Minibinder design against a peptidase propeptide and YPEB domain-containing protein from Rhizobiaceae

Target sequence: MLNRLIPLALLSAILAAAPQAHADDDHLDRLRDAVSRGEVMPLSKLQDEVRRAFPGEIIKVELDEDDDRFIYEFKVLKANGRLVEIEMDAKDGRVLDVDTDDDDD

Starting binder, 88 residues: SRYELSIHDMIYLYLLGFMPEYFSREEIEDLEDNPDEYEEYADEEELEKVKRIYEEEGSDAAAEKIESMSKEDLAKLFIAYLIYYYPQ

Co-folded model of the target and the binder:
């Protein structure tokens, strides 16, 4: 392995006021802060839980934010071609809702 | 409010959860606050490779690819996202 570490000088960069990432779209900022503080589970763990409970391919992920609560919605395409949508609390991976595309009348 | 996450966003959020295994909080904050100072390390080509793995093989395969990377390569992906895709 080439040991090309980022020089320590990169870590001493000038400490200016934080860039204003805050114009129209700060939900990723709030989610980033929550993940960094350990208040929200990493997406990888949530996806693992979804795949174990709902076999299929995760084809879409949406983030819903409600009063500082983050909820992921996963859309899973099952092997039989049907869709399931799962709402999952990002804090602890608890399944909040499951909605199926039910054609079995 | 509901937001559809792009594959780049999903890779970023995965990296954000994984980076603390290799970087201090202060190092990650410096990258996030000052990405332009590290532009020479941005590796957009590698980020696009991870995105293609996600598209073609799924999120588990993309995660495994990321988990196989060196500390340096992880930083290059993180910087690439911050420069080219993070909403500013």

The site combined target helices carrying L28, R32, L43, Q47 and R51 with a largely acidic sheet, whose K60–E65 strand paired with the binder's N-terminus. All structures and outcomes here were computed, not measured, and real binding may differ. Swaps refer to binder residues, and each trial was compared with the incumbent, the best design up to then.

Trial 1. L5W with Q88I was strongly disfavored by the calculation. Binder L5 had made a backbone hydrogen bond to target V61 and rested against target L63 and Y72, while binder Q88 had no lasting contact. The variant could not be placed reliably. Tryptophan may have been too bulky beside the paired strand.

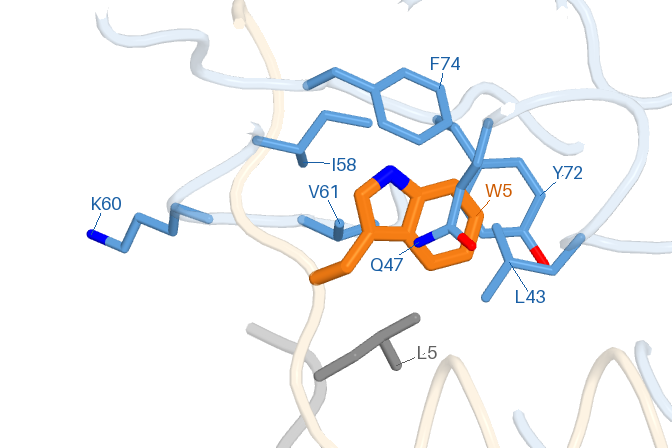
L5W overlaid on the earlier pose, with the old side chain gray, the new one orange, and target residues including V61 and Y72 blue. Each close-up shows one of several predicted models, with close polar atoms joined by dashes; some don't hold up in repeat predictions, and the text doesn't count them.

Trial 2. D33F with E72L was predicted to be very damaging. Binder E72 had leaned on target L5, and binder D33 had no regular partner. Both swaps traded an acid for a hydrophobic group, but without a credible bound structure the cause remained unclear.

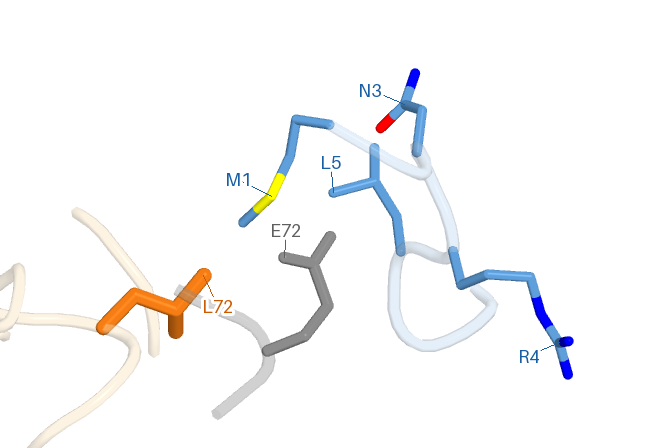
E72L overlaid on the earlier pose, with target M1, N3, R4 and L5.

Trial 3. The calculation strongly disfavored L5K, E27D and E72Q together. No dependable complex emerged. Binder E27 had only grazed target L11, whereas binder L5 had sat against target L63 and Y72, nonpolar surfaces that would plausibly suit a charged lysine poorly.

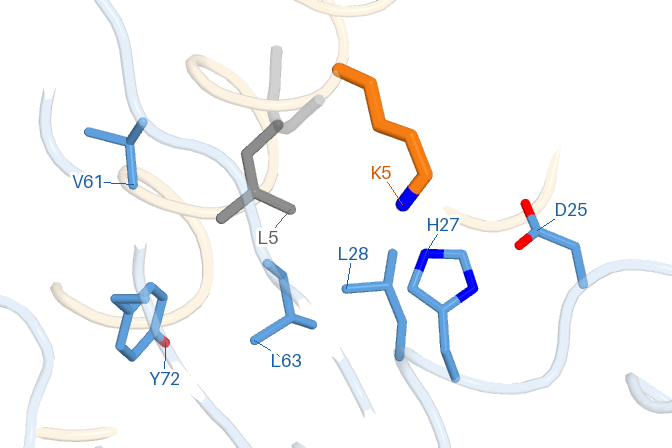
L5K overlaid on the earlier pose, with target V61, L63 and Y72.

Trial 4. E4R, D30L and E32M were computed to be highly unfavorable. The binding mode became uncertain. Binder E4 and E32 had formed salt bridges with target K60 and R32 respectively, which neither replacement could do, while binder D30 had merely brushed target L11. Losing those charge pairs may have contributed.

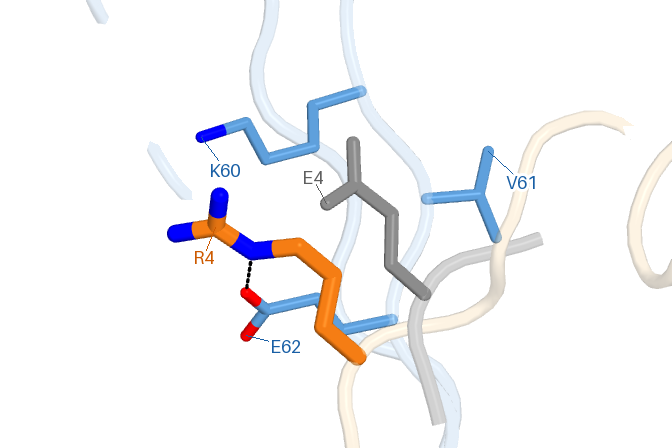
E4R with target K60, V61 and E62.

Trial 5. N34Y with D60E was favored by the calculation and became the incumbent. Binder Y34, in a previously unengaged loop position, hydrogen-bonded to the backbone of target A17. In helix 5, binder E60 still lay against target R51, though in this model it lacked both the salt bridge and the proximity to like-charged target D48. Binder Y14 also gained contacts with target L43 and Q47. Either swap could have been responsible.

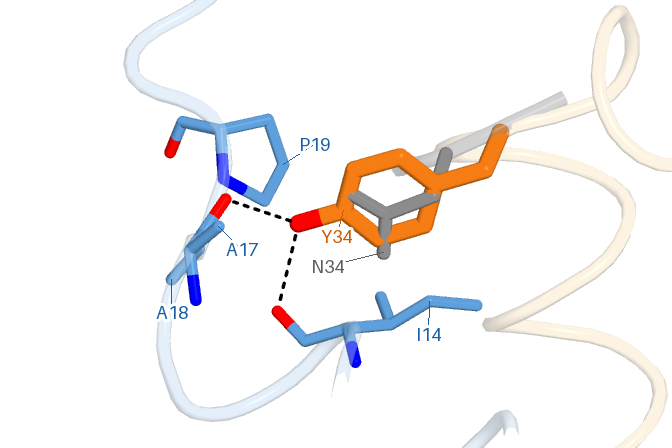
N34Y with target I14, A17, A18 and P19.

Trial 6. E4S with L16M was predicted to be severely damaging. Binder E4 had lain across target K60 and E62, and binder L16, in helix 1, against target R32 and V35. A small serine and a flexible methionine might have fitted less snugly, but there was no trustworthy pose to check.

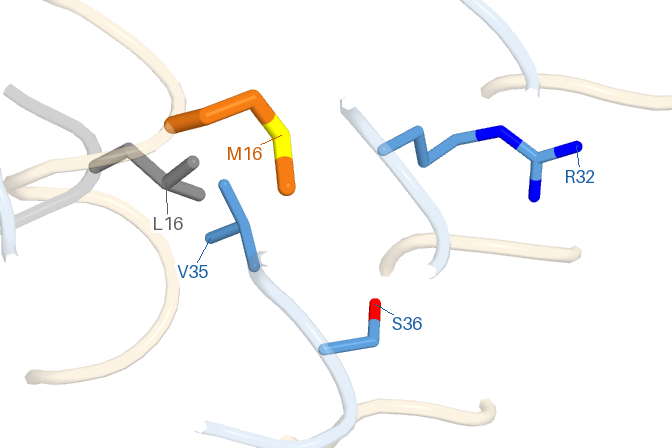
L16M with target R32, V35 and S36.

Trial 7. R2V, Y34L and Y54Q were strongly disfavored by the calculation. The binder's placement was unresolved. Valine could not replace binder R2's salt bridges to target E62, D64, E73 and E87, and leucine lacked the hydroxyl of binder Y34. Binder Y54 had no persistent contact in the incumbent. Removing a positive charge from that acidic patch was one plausible cause.

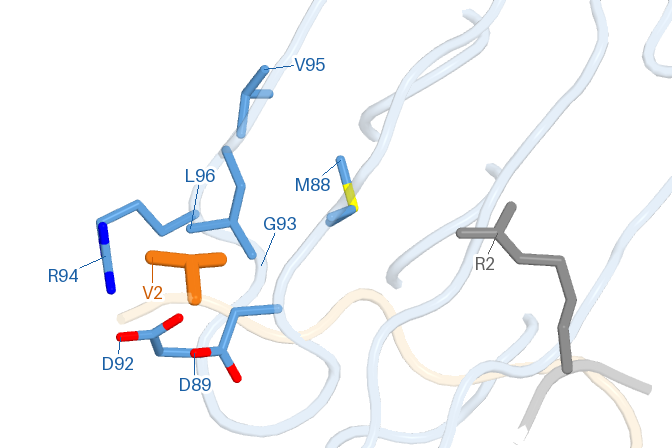
R2V overlaid on the earlier pose, with target residues including D89, D92 and R94.

Trial 8. M10N with S59F was computed to be very unfavorable. Binder M10, in helix 1, had nestled against target L43 and V61, and binder S59 had hydrogen-bonded to target R51. Asparagine may have been too short, or phenylalanine too large and nonpolar; no reliable complex was obtained.

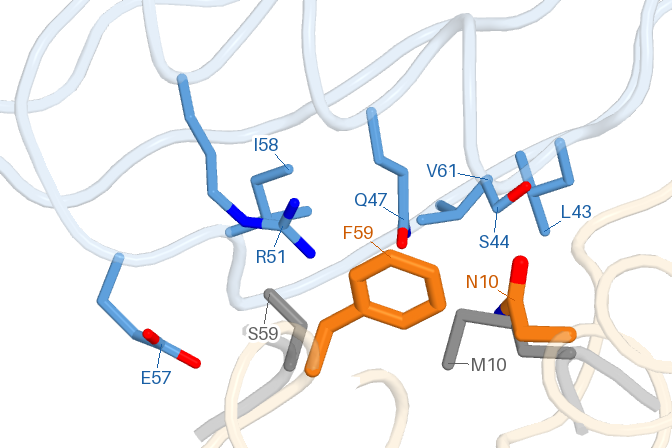
S59F and M10N overlaid on the earlier pose, with target L43, Q47, R51 and V61.

Trial 9. E4V, M10Q and E29K were predicted to be highly advantageous, and all were carried forward. Binder V4 kept the packing against target K60 and E62 without putting an acid beside the latter. Binder Q10 still reached target L43 and V61 and added a hydrogen bond to target Q47, perhaps using length that asparagine lacked. Binder position 29 stayed unengaged. Binder L5 gained packing with target V61, while binder S1 lost its backbone bond to target E65. The swaps' contributions could not be separated.

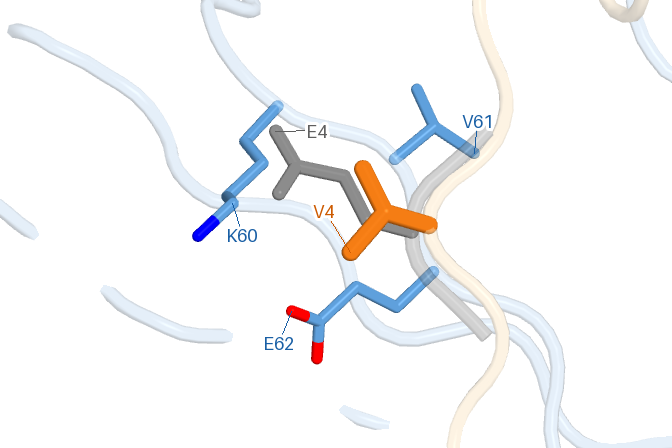
E4V with target K60, V61 and E62.

Trial 10. The calculation strongly disfavored E37M, S59N and A63R. Binder position 37 lost only faint contacts, and binder N59 kept the bond to target R51 while adding a backbone bond to target E57. Binder R63 engaged target S44, which alanine had only skimmed, and bridged to target D48. However, it approached positively charged target R51, and binder Q10 lost its bond to target Q47. These costs may have outweighed the additions.

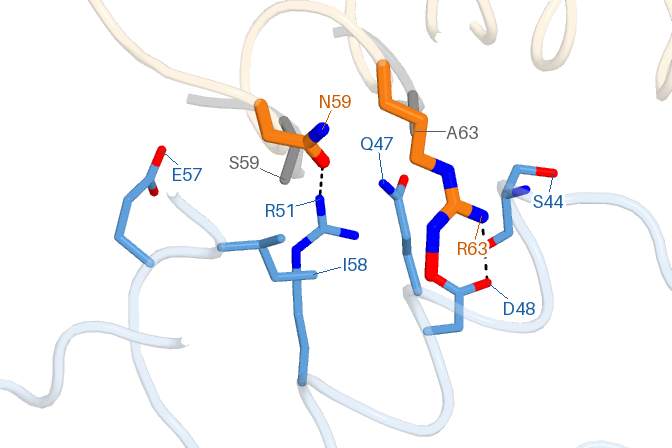
S59N and A63R with target S44, D48, R51 and E57.

Trial 11. R2L with Y3G was computed to be highly unfavorable. Binder L2 still touched target D64 but gave up the salt bridges to target E62 and E73. Binder G3 retained the backbone bond to target L63. The binder shifted, and its Q10 and Y14 lost their hydrogen bonds to target Q47. Lost charge and added flexibility may both have loosened the N-terminus.

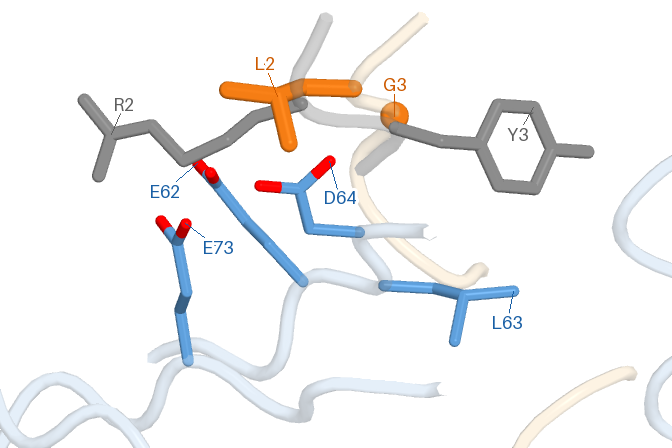
R2L and Y3G with target E62, L63, D64 and E73.

Trial 12. R2K, F23Y and D30E were computed to be favorable, giving a new incumbent. Binder K2 kept the contact with target D64 and the salt bridge to target E73, but let go of target E62. Binder position 23 lost its contact with target I6, position 30 remained free, and binder P87 gained packing against target L28. These contacts did not readily explain the improvement.

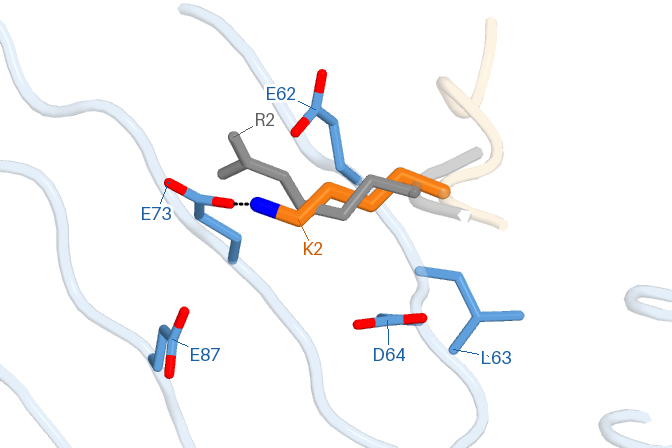
R2K with target E62, D64, E73 and E87.

Trial 13. P20V with E32A was predicted to be damaging. Binder V20 found a new contact with target V35, while binder A32, in helix 2, still touched target R32 but could not form the salt bridge. The pose moved, breaking binder Q10's bond to target Q47 and binder Y12's contact with target R32. New salt bridges elsewhere apparently did not compensate.

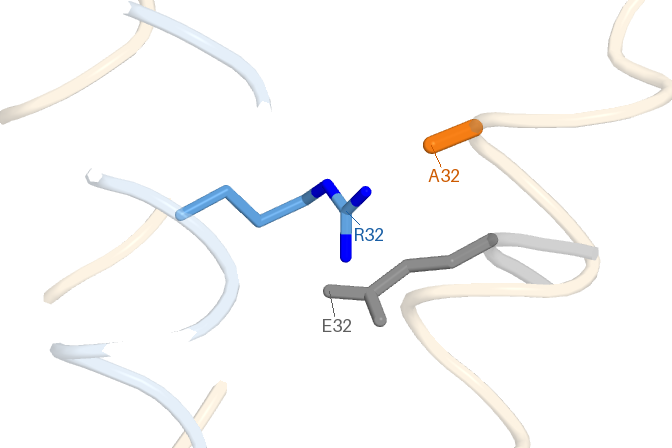
E32A with target R32.

Trial 14. K2Q, A63G and Y86Q were heavily disfavored by the calculation. Binder Q2 replaced the salt bridge to target E73 with hydrogen bonds to target E62 and E73. Near the C-terminus, binder Q86 lost all of the tyrosine's contacts with target L28, D29 and R32. Binder G63 gave up a marginal contact with target S44 and may have weakened helix 5. Any of these could have mattered.

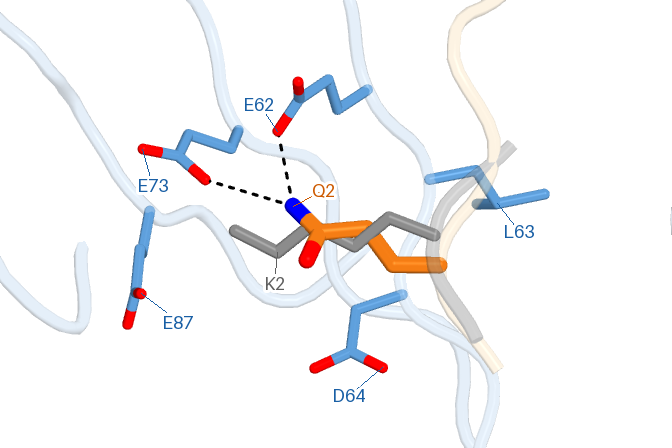
K2Q with target E62, D64, E73 and E87.

Trial 15. The calculation disfavored R25P with E32A. Binder P25 lost glancing contacts with target S36 and R37, and binder A32 again lacked the salt bridge to target R32. Binder Q10 and Y12 lost the same contacts as in trial 13. The repetition pointed toward E32A, although it was never tested alone.

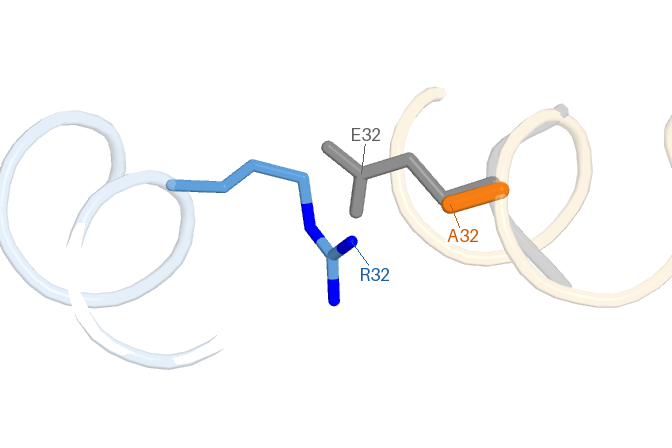
E32A with target R32, the old binder overlaid on the new pose.

Trial 16. L16Y with E60M was predicted to be very damaging. Binder Y16 stayed against target R32 but exchanged target V35 for the more polar S36. Binder M60 touched target R51 without the salt bridge that E60 made in this incumbent, and binder Y86 lost its hold on target D29. Either the larger ring or the missing charge could have been the cause.

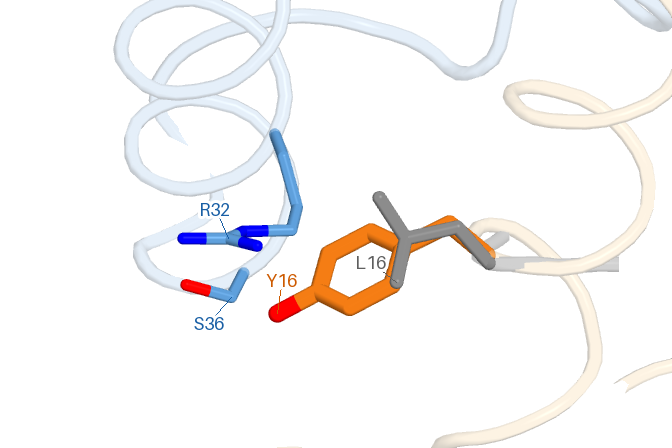
L16Y with target R32 and S36, the old binder overlaid on the new pose.

The best design overall came from trial 12 and was strongly favored over the start by the calculation. It carried R2K, E4V, M10Q, F23Y, E29K, D30E, N34Y and D60E, and its interface was predicted with confidence.

Final binder: SKYVLSIHDQIYLYLLGFMPEYYSREEIKELEDYPDEYEEYADEEELEKVKRIYEEEGSEAAAEKIESMSKEDLAKLFIAYLIYYYPQ

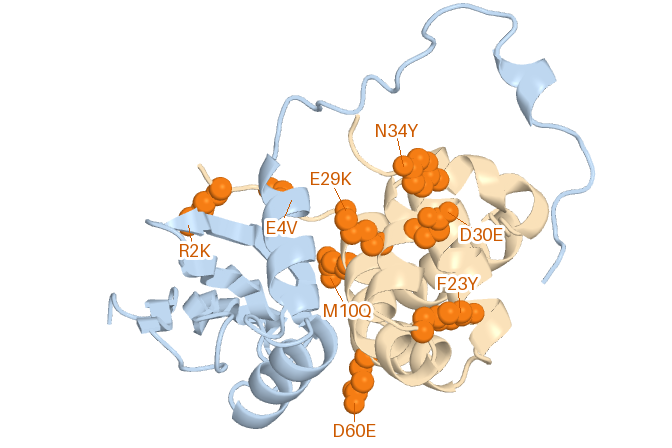
The final complex, with the target pale blue, the binder pale orange and side chains that differ from the start as orange spheres.

Because swaps always came in groups, the target's preferences are inferences. The predictions favored an N-terminus paired with the target strand through the backbone of binder positions 3 and 5. This segment carried a positive residue at 2 facing target E73, valine at 4 over target K60 and E62, and leucine at 5 against target V61 and Y72. In binder helix 1, they favored Q10 and Y14, which combined packing against target L43 with hydrogen bonds to target Q47, and kept leucines at 13 and 16 against target L31 and V35. Around this core, binder acids at 32 and 60 paired with target R32 and R51, the small binder S59 bonded to target R51, and binder Y86 covered target L28, D29 and R32.

The predictions disfavored designs that neutralized binder positions 2, 32 or 60, put bulk or charge at 5, enlarged 16, 59 or 63, or removed the ring at 86. Added contacts brought no predicted benefit in the variants that lost the hydrogen bond between binder Q10 and target Q47.